Editing a minibinder against a resolvase N-terminal domain

The target was the N-terminal domain of a resolvase from the Terrabacteria group.

Target sequence: MPRIRQITPGVTQLKRKKRVAAYARVSEECEVLLHSLSAQVSYYSTLIQNNPEWEYAGVYVDQGITGTSTAHRDGFNRLVADCNAGKIDMVLVKSISRFARDTVDCLNTTRHLKNLGIAVYFEREKINSLV

Starting binder sequence: SFKEILEELSLKELKKYLYLLKILVREQVEENPGDPELVARILREGEKVFERFEEQIRKVENQ

Structure prediction before any mutation:
């Protein structure tokens, strides 16, 4: 009897991919806003989908400048809601200033996500909230 | 509460967050150069938070 050979690309998927979302905040200037929104969505979509260990969970976007405006946080609120629903394992963000309005907001949000087992990765600072 | 949040953090986490929060405060100041009252508030509130982190770090390091 010839030995049994398995020729099976992708048969052994032992673990679920990490579901990765990104959060971005862009300026309120109209022309710059359109370019910045498209660029941020494209950048993060490509970044996440190019990682074989990651599953794309979405890009969440808001307009406004940290700490100086009553910027709408609808994108952030949708991100947090999806985190609460168990849809996301990690959040990518360019920097801490794009993620948090102030120190208390940062601590409360990262603690909340930590309690759900959700990492926040701050790209500029190169810091993972859970490591 | 804020005190309870800090007490849940490891020494490594305390130092990591203190570093990140100092960056956050610096960037908030730089984003508001024409509003000195806002800048003063940002710095005052930030320093209160930093002092609490530093106090907790000292407490943990002395155990």
């Amino acid at each position: 009897m010839p030995r049994i050979r398995q020729i099976t690309p992708g048969v052994t998927q032992l673990k679920r991919k990490k579901r990765v979302a990104a959060y971005a905040r862009v300026s309120e200037e109209c022309e710059v806003l359109l370019h910045s929104l498209s660029a941020q969505v494209s950048y993060y979509s490509t970044l996440i989908q190019n990682n074989p260990e990651w599953e794309y969970a979405g890009v969440y976007v808001d307009q406004g400048i940290t700490g100086t405006s009553t910027a709408h946080r609808d994108g952030f609120n949708r991100l947090v809601a999806d985190c609460n629903a168990g849809k996301i394992d990690m959040v990518l963000v360019k920097s801490i200033s794009r993620f948090a309005r102030d120190t208390v907001d940062c601590l409360n949000t990262t603690r909340h996500l930590k309690n759900l087992g959700i990492a926040v990765y701050f790209e500029r600072e190169k810091i993972n909230s859970l490591v | 509460s804020f005190k309870e949040i800090l007490e849940e953090l490891s020494l490594k986490e305390l130092k990591k967050y203190l570093y990140l929060l100092k960056i956050l405060v610096r960037e908030q100041v730089e984003e508001n150069p024409g509003d000195p009252e806002l800048v003063a508030r940002i710095l005052r509130e930030g320093e209160k938070v930093f002092e609490r982190f530093e106090e907790q770090i000292r407490k943990v390091e002395n155990q």

The starting design was a 63-residue, three-helix minibinder that met the target mainly through helix 2. In the middle of that helix, L20, L21, I23 and L24 covered a largely hydrophobic target surface that included I96, T103, C106, L107, F122 and I127. Toward one end, binder K16 hydrogen-bonded to the backbone of the target's C-terminal tail and E13 paired with target K114. Toward the other, binder E27 and Q28 made polar contacts around target S97 and R101. Helix 1 contributed F2, I5 and E8, against target L107 and R111, while helix 3 set V49 on target T103 and F53 on L107.

All structures and outcomes here were computed, and none was measured in an assay. Each mutant was made from, and compared with, the best design up to that point, called the parent sequence.

1. The E27L mutant was predicted to associate with the target less readily than the parent sequence, and was dropped. On helix 2, E27 had hydrogen-bonded to target S97 and formed a salt bridge with R124, although it also lay near the like charge of target E125. The mutant could not be placed reliably, so its contacts were unknown. Leucine cannot hydrogen-bond through its side chain, which probably made it a poor match for this polar patch.

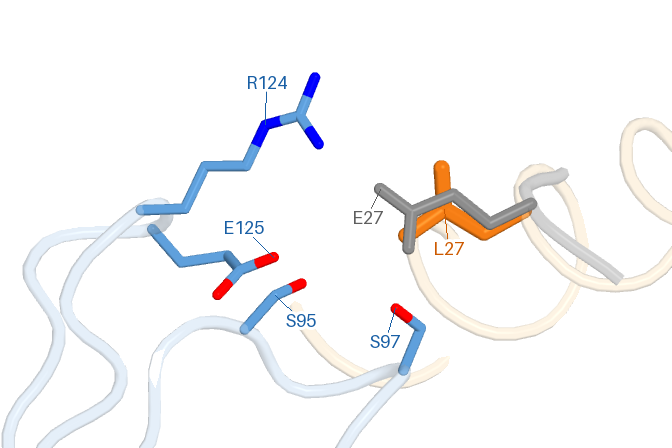
The E27L edit near target S95, S97, R124 and E125, with the old side chain in gray, the new one in orange and target residues in blue. Throughout, dashed lines are the polar contacts of just the one model drawn; the discussion ignores those that don't recur across predictions.

2. The L43E/K48A mutant gained predicted affinity and became the parent sequence. Both positions lay on helix 3, and neither touched the target consistently before or after, so contacts did not explain the gain. The pair made the binder more negative and may have acted through overall charge or the helix itself, but neither edit was tested alone.

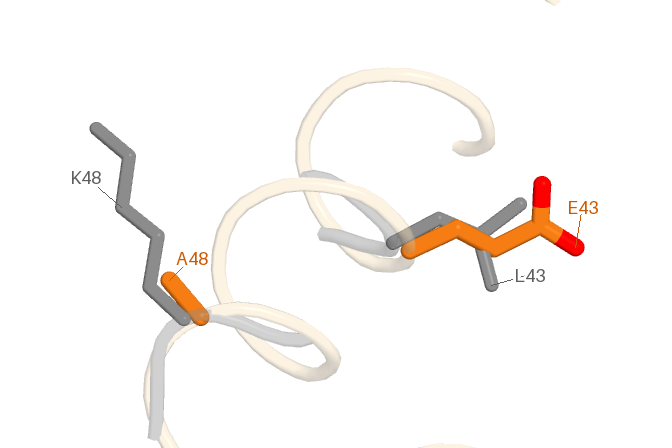
The L43E/K48A edits, with no target residue near enough to be drawn.

3. One would expect the I23L/E31D mutant to bind much more weakly than the parent sequence, and it was set aside. Both edits were on helix 2. I23 had packed against target I96, whereas L23 only grazed E125. E31 had brushed target T66 and S97, and the shorter D31 made no lasting contact. Moving the side-chain branch at position 23 may have spoiled a close hydrophobic fit, though the aspartate, a poorer helix former than glutamate, could also have contributed.

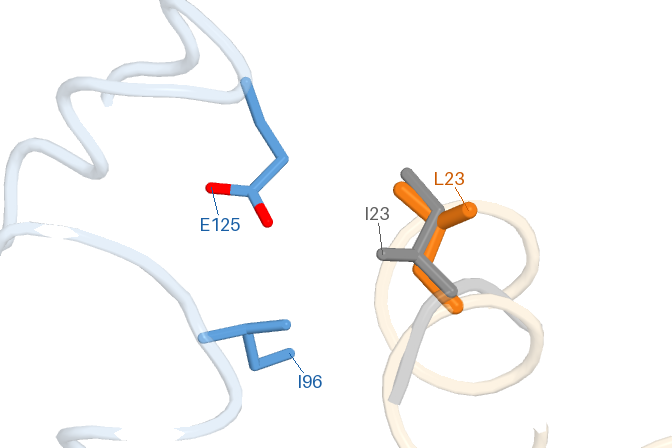
The I23L edit beside target I96 and E125.

4. The L24Q mutant was predicted to associate far less readily, so leucine stayed. L24 sat on helix 2 at the heart of the interface, against target I96, S97, D102 and T103. With glutamine there, no dependable arrangement of the complex emerged. A buried amide gives up its hydrogen bonds to water and needs replacements, and this site probably offered none in suitable positions.

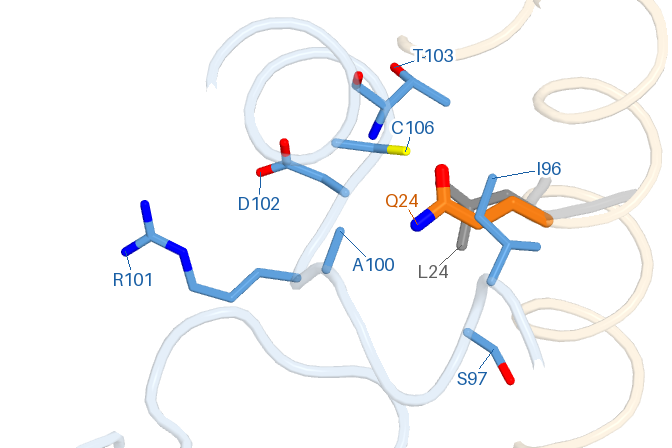
The L24Q edit among target I96, S97, D102, T103 and C106.

5. The E8A mutant lost predicted affinity and was not kept. E8, on helix 1, had formed a salt bridge with target R111, while alanine had no regular contact with the target. The simplest inference was that this charge pair helped hold helix 1 in place.

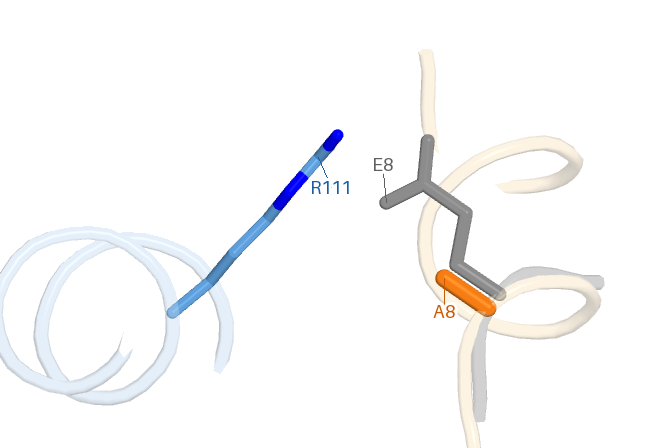
The E8A edit opposite target R111.

6. One would expect the I5D mutant to bind more weakly, so the parent sequence stood. I5, also on helix 1, had packed against target R111. Aspartate still touched that arginine and added a salt bridge to it, so the contacts alone did not account for the loss. Isoleucine may have covered the arginine's aliphatic stem better, or supported the binder's own fold. A new charge pair does not necessarily repay the hydrophobic surface given up for it.

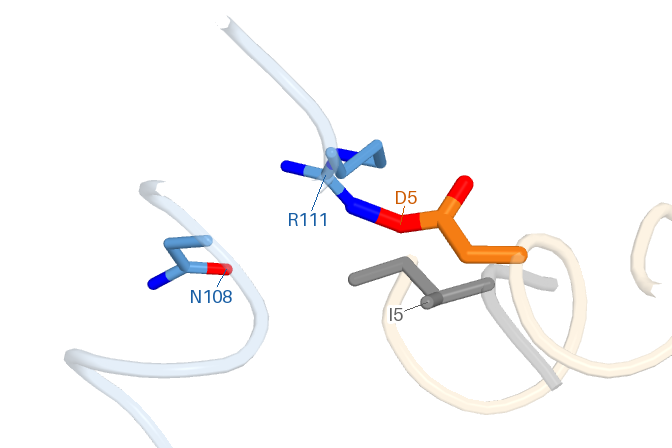
The I5D edit near target N108 and R111.

7. The I5T/K16H mutant was predicted to associate far less readily and was discarded. In the parent sequence, I5 rested on target R111, while K16, on helix 2, packed against target I127 and S129 and hydrogen-bonded to the backbone of N128, S129 and V131. The mutant gave no trustworthy model of the complex. Both new side chains were less able to reach or cover the old partners, but this mutant could not show which edit mattered.

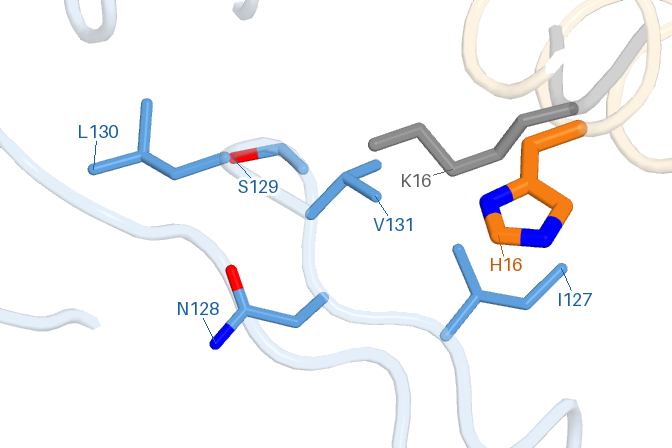
The K16H edit beside the target's tail, I127 to V131.

8. The K16H mutant, with I5 intact, lost a great deal of predicted affinity and was also discarded. H16 packed against target I127 but made none of the lysine's backbone hydrogen bonds. Elsewhere, binder K12 came to rest on target V131 and Y19 on E125, and E27 no longer lay close to E125. In this background, the shorter, stiffer histidine apparently could not engage the tail as lysine had. This edit was thus enough for a large loss, leaving the effect of I5T unknown.

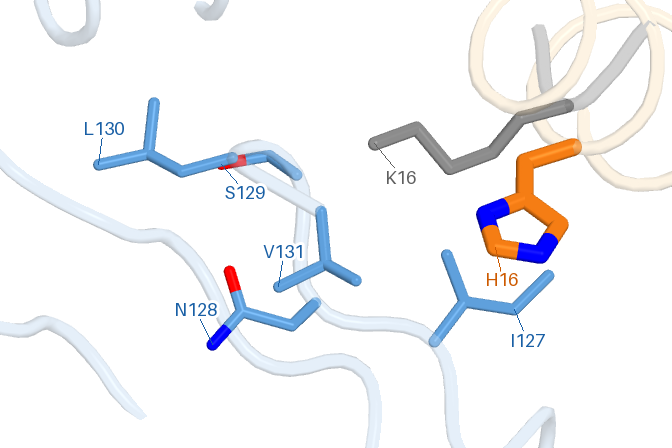
The K16H edit with target I127, N128, S129, L130 and V131.

9. One would expect the E27Q mutant to bind more tightly, and it became the parent sequence. Q27 gave up the salt bridge with target R124, but it still packed on S97 and hydrogen-bonded to that residue's backbone. It also hydrogen-bonded to target E125, where glutamate had faced a like charge. Nearby packing shifted: binder K16 picked up target V131 while losing I127 and its bond to S129, I23 replaced L20 against E125, and L24 reached C106. Read alongside E27L, this suggested that position 27 needed hydrogen bonding more than it needed charge.

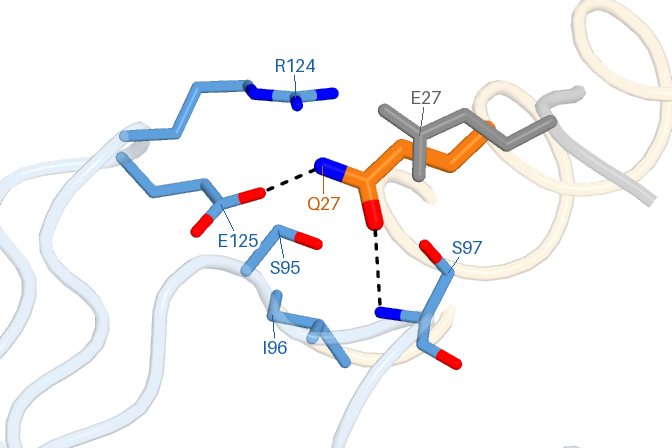
The E27Q edit among target S97, R124 and E125.

10. The K12P mutant was predicted to associate far less readily and was not carried forward. Position 12, early in helix 2, had no persistent target contact as either residue, and the only change was that binder K16 stopped packing on target S129. That hardly explained so large a loss. Proline restricts the backbone and lacks an amide hydrogen, so it may have disturbed the stretch of helix facing the tail.

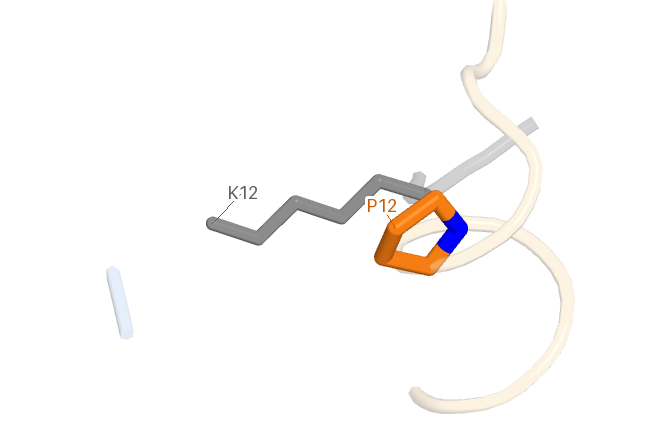
The K12P edit, with no target residue within drawing distance.

11. The Q28L mutant gained predicted affinity and took over as the parent sequence. Q28, on helix 2, had hydrogen-bonded to the backbone of target R101, whereas leucine made only glancing contact with S97, A100, R101 and D102. These contacts gave no clear reason for the gain. Leucine favors helices and costs less than an amide to remove from water, and either property might have outweighed the lost bond.

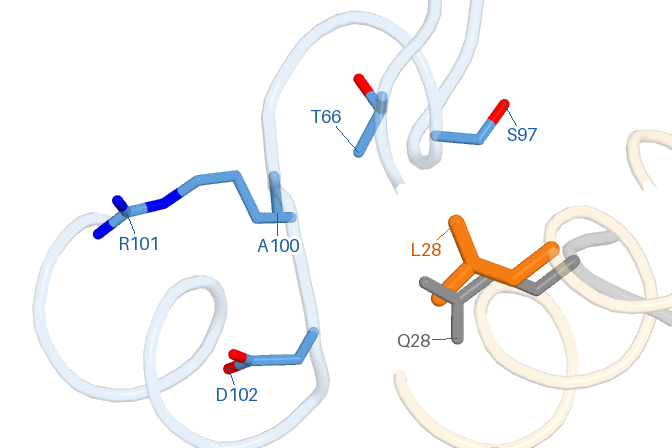
The Q28L edit near target T66, S97, A100, R101 and D102.

12. One would expect the L24M mutant to bind much more weakly, and leucine was again retained. L24 by now packed against target I96, S97, D102, T103 and C106, and the methionine version could not be positioned with confidence. Methionine is hydrophobic, so polarity alone could not explain both results at this position. Like glutamine, it is longer and more flexible than leucine, which suggested that the site depended on leucine's compact, branched shape.

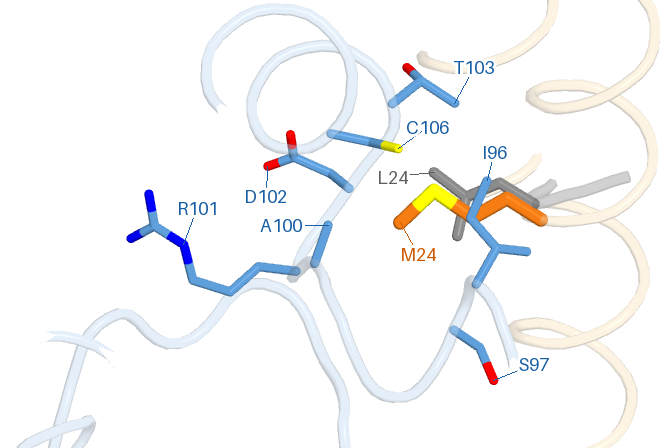
The L24M edit surrounded by target I96, S97, D102, T103 and C106.

13. The L20W/F53V mutant was predicted to associate far less readily and was dropped. On helix 2, L20 had packed against target I96, F122 and I127; tryptophan kept I127 and touched S129 but left I96 and F122. On helix 3, valine lost the contact F53 had made with target L107, which binder I5 now reached. Binder K16 also lost its bond to target N128 and its packing on S129 and V131. Tryptophan may have been too bulky and valine too small, but their effects could not be separated.

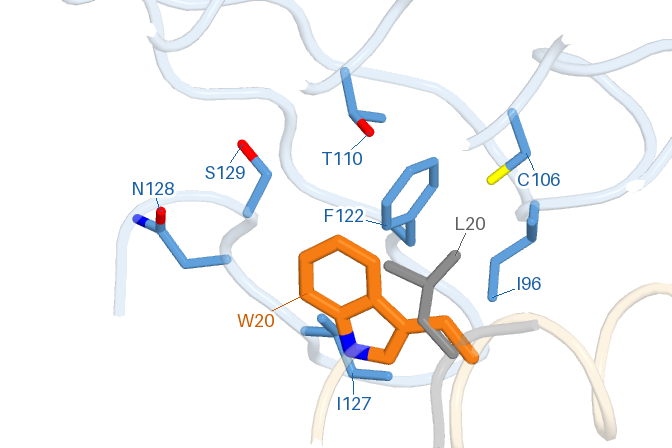
The L20W edit near target I96, F122, I127 and S129.

14. The K16H mutant, made this time from a parent sequence carrying Q27 and L28, gained predicted affinity and was adopted. K16 had hydrogen-bonded to the backbone of target N128 and V131 and packed on S129 and V131. H16 kept the N128 bond and the V131 packing, while binder K12 also settled on V131 and Y17 stopped packing on target T110. The same edit had caused a large predicted loss in mutant 8, where histidine missed the N128 bond. The intervening edits may have shifted helix 2 enough for the shorter side chain to reach it.

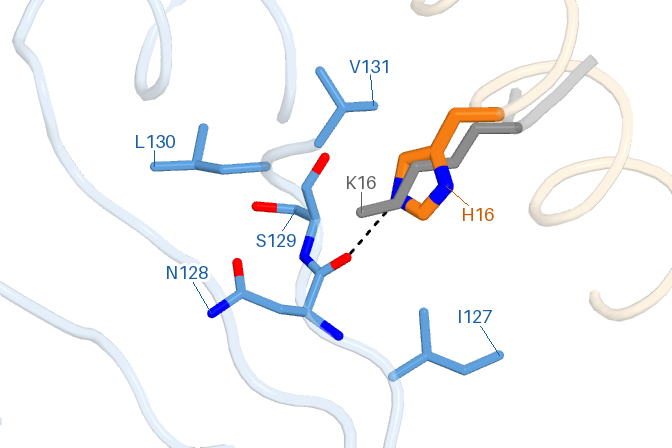
The K16H edit against target residues I127 to V131.

15. One would expect the F2Y mutant to bind about as tightly as the parent sequence, which was therefore kept. On helix 1, F2 had packed against target L107. Tyrosine did the same and also reached V104, while binder L20 lost contact with target I127. The shared aromatic ring probably did the useful work, with the hydroxyl tolerated but bringing no net benefit.

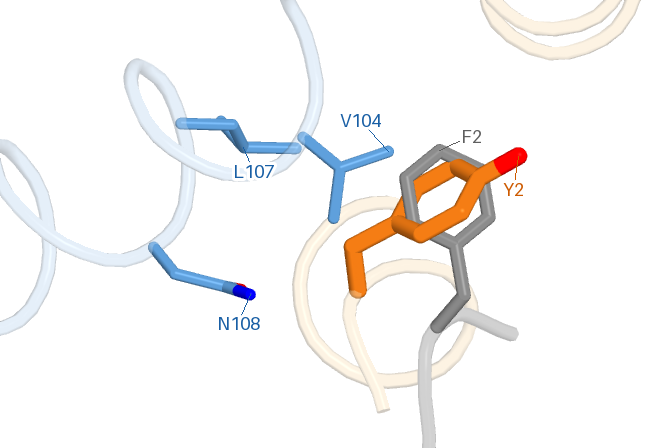
The F2Y edit beside target V104, L107 and N108.

16. The L20I/V49S mutant was predicted to associate more readily and became the parent sequence. I20 preserved leucine's packing against target I96, F122 and I127. On helix 3, S49 still touched target T103, as valine had, and added a hydrogen bond to it. Binder F2 also reached target V104, though binder E45 came near the like charge of target D102. Pairing serine with the threonine's hydroxyl was a plausible source of the gain, as was a better fit for isoleucine, and neither edit was isolated.

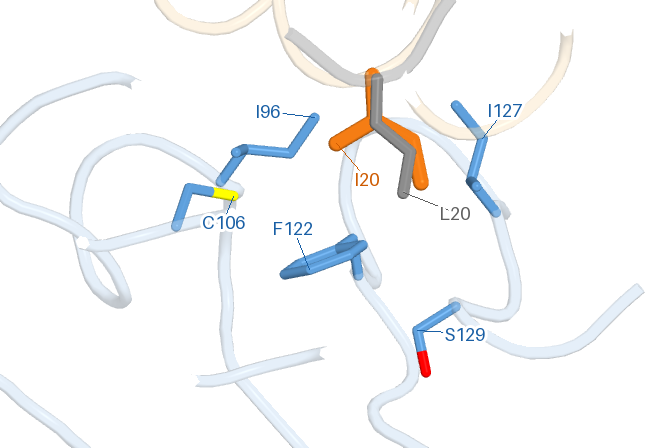
The L20I edit among target I96, C106, F122 and I127.

17. The E8L/L9K mutant lost much predicted affinity and was not kept. L8 packed on target R111 in place of the glutamate's salt bridge. In the loop after helix 1, L9 had skimmed target K114, whereas K9 made no stable contact. Binder E13 picked up a salt bridge with R111, F2 gained a backbone hydrogen bond to target N108, L21 moved from target C106 to L107, and S49 lost T103 altogether. The pair made the binder more positive beside a basic patch and may have displaced it. That reading agreed with E8A, although the two edits' shares remained unknown.

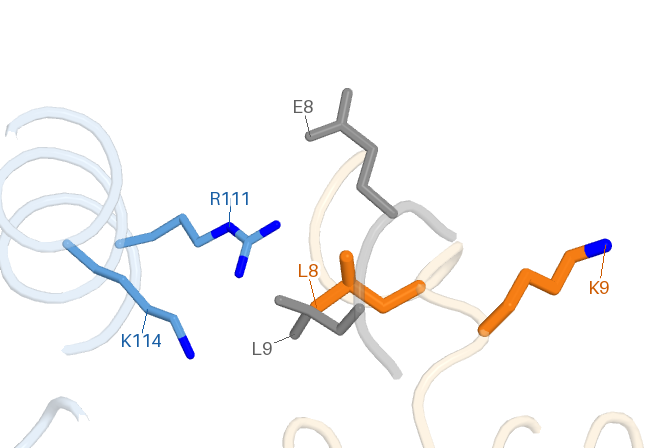
The E8L/L9K edits opposite target R111 and K114.

The best design overall was mutant 16, carrying K16H/L20I/E27Q/Q28L/L43E/K48A/V49S. Its interface was modelled with confidence, and it was predicted to bind far better than the starting design.

Final binder sequence: SFKEILEELSLKELKHYLYILKILVRQLVEENPGDPELVARIEREGEASFERFEEQIRKVENQ

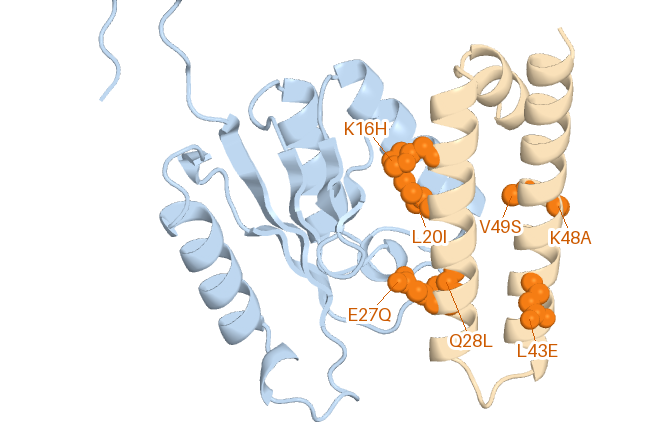
The whole final complex, with the target in pale blue, the binder in pale orange and the side chains that differ from the start as orange spheres.

For this target, the predictions favored branched aliphatic side chains along the center of helix 2. The clearest case was binder L24, against target I96, T103 and C106, where neither glutamine nor methionine would serve. Leucine or isoleucine at binder position 20 covered target I96, F122 and I127, flanked by L21 and I23. Aromatic binder residues at 2, 17 and 53 surrounded target L107, and position 2 accepted either phenylalanine or tyrosine.

Around that center, the predictions favored a neutral amide at binder position 27 between target S97 and E125, leucine at 28, and isoleucine at 5 with glutamate at 8 against target R111. Binder E13 supplied a partner for target K114. Position 16 fared best when it hydrogen-bonded to the backbone of the target's tail, and the choice between lysine and histidine depended on the rest of the sequence. Serine at 49, facing target T103, and the E43 and A48 pair were supported only in combination with another edit or each other.

The predictions argued against leucine at binder position 27, aspartate at 5, proline at 12 and removal of the acid at 8. They also disfavored the pairs I23L/E31D, L20W/F53V and E8L/L9K, without showing which member of each was responsible.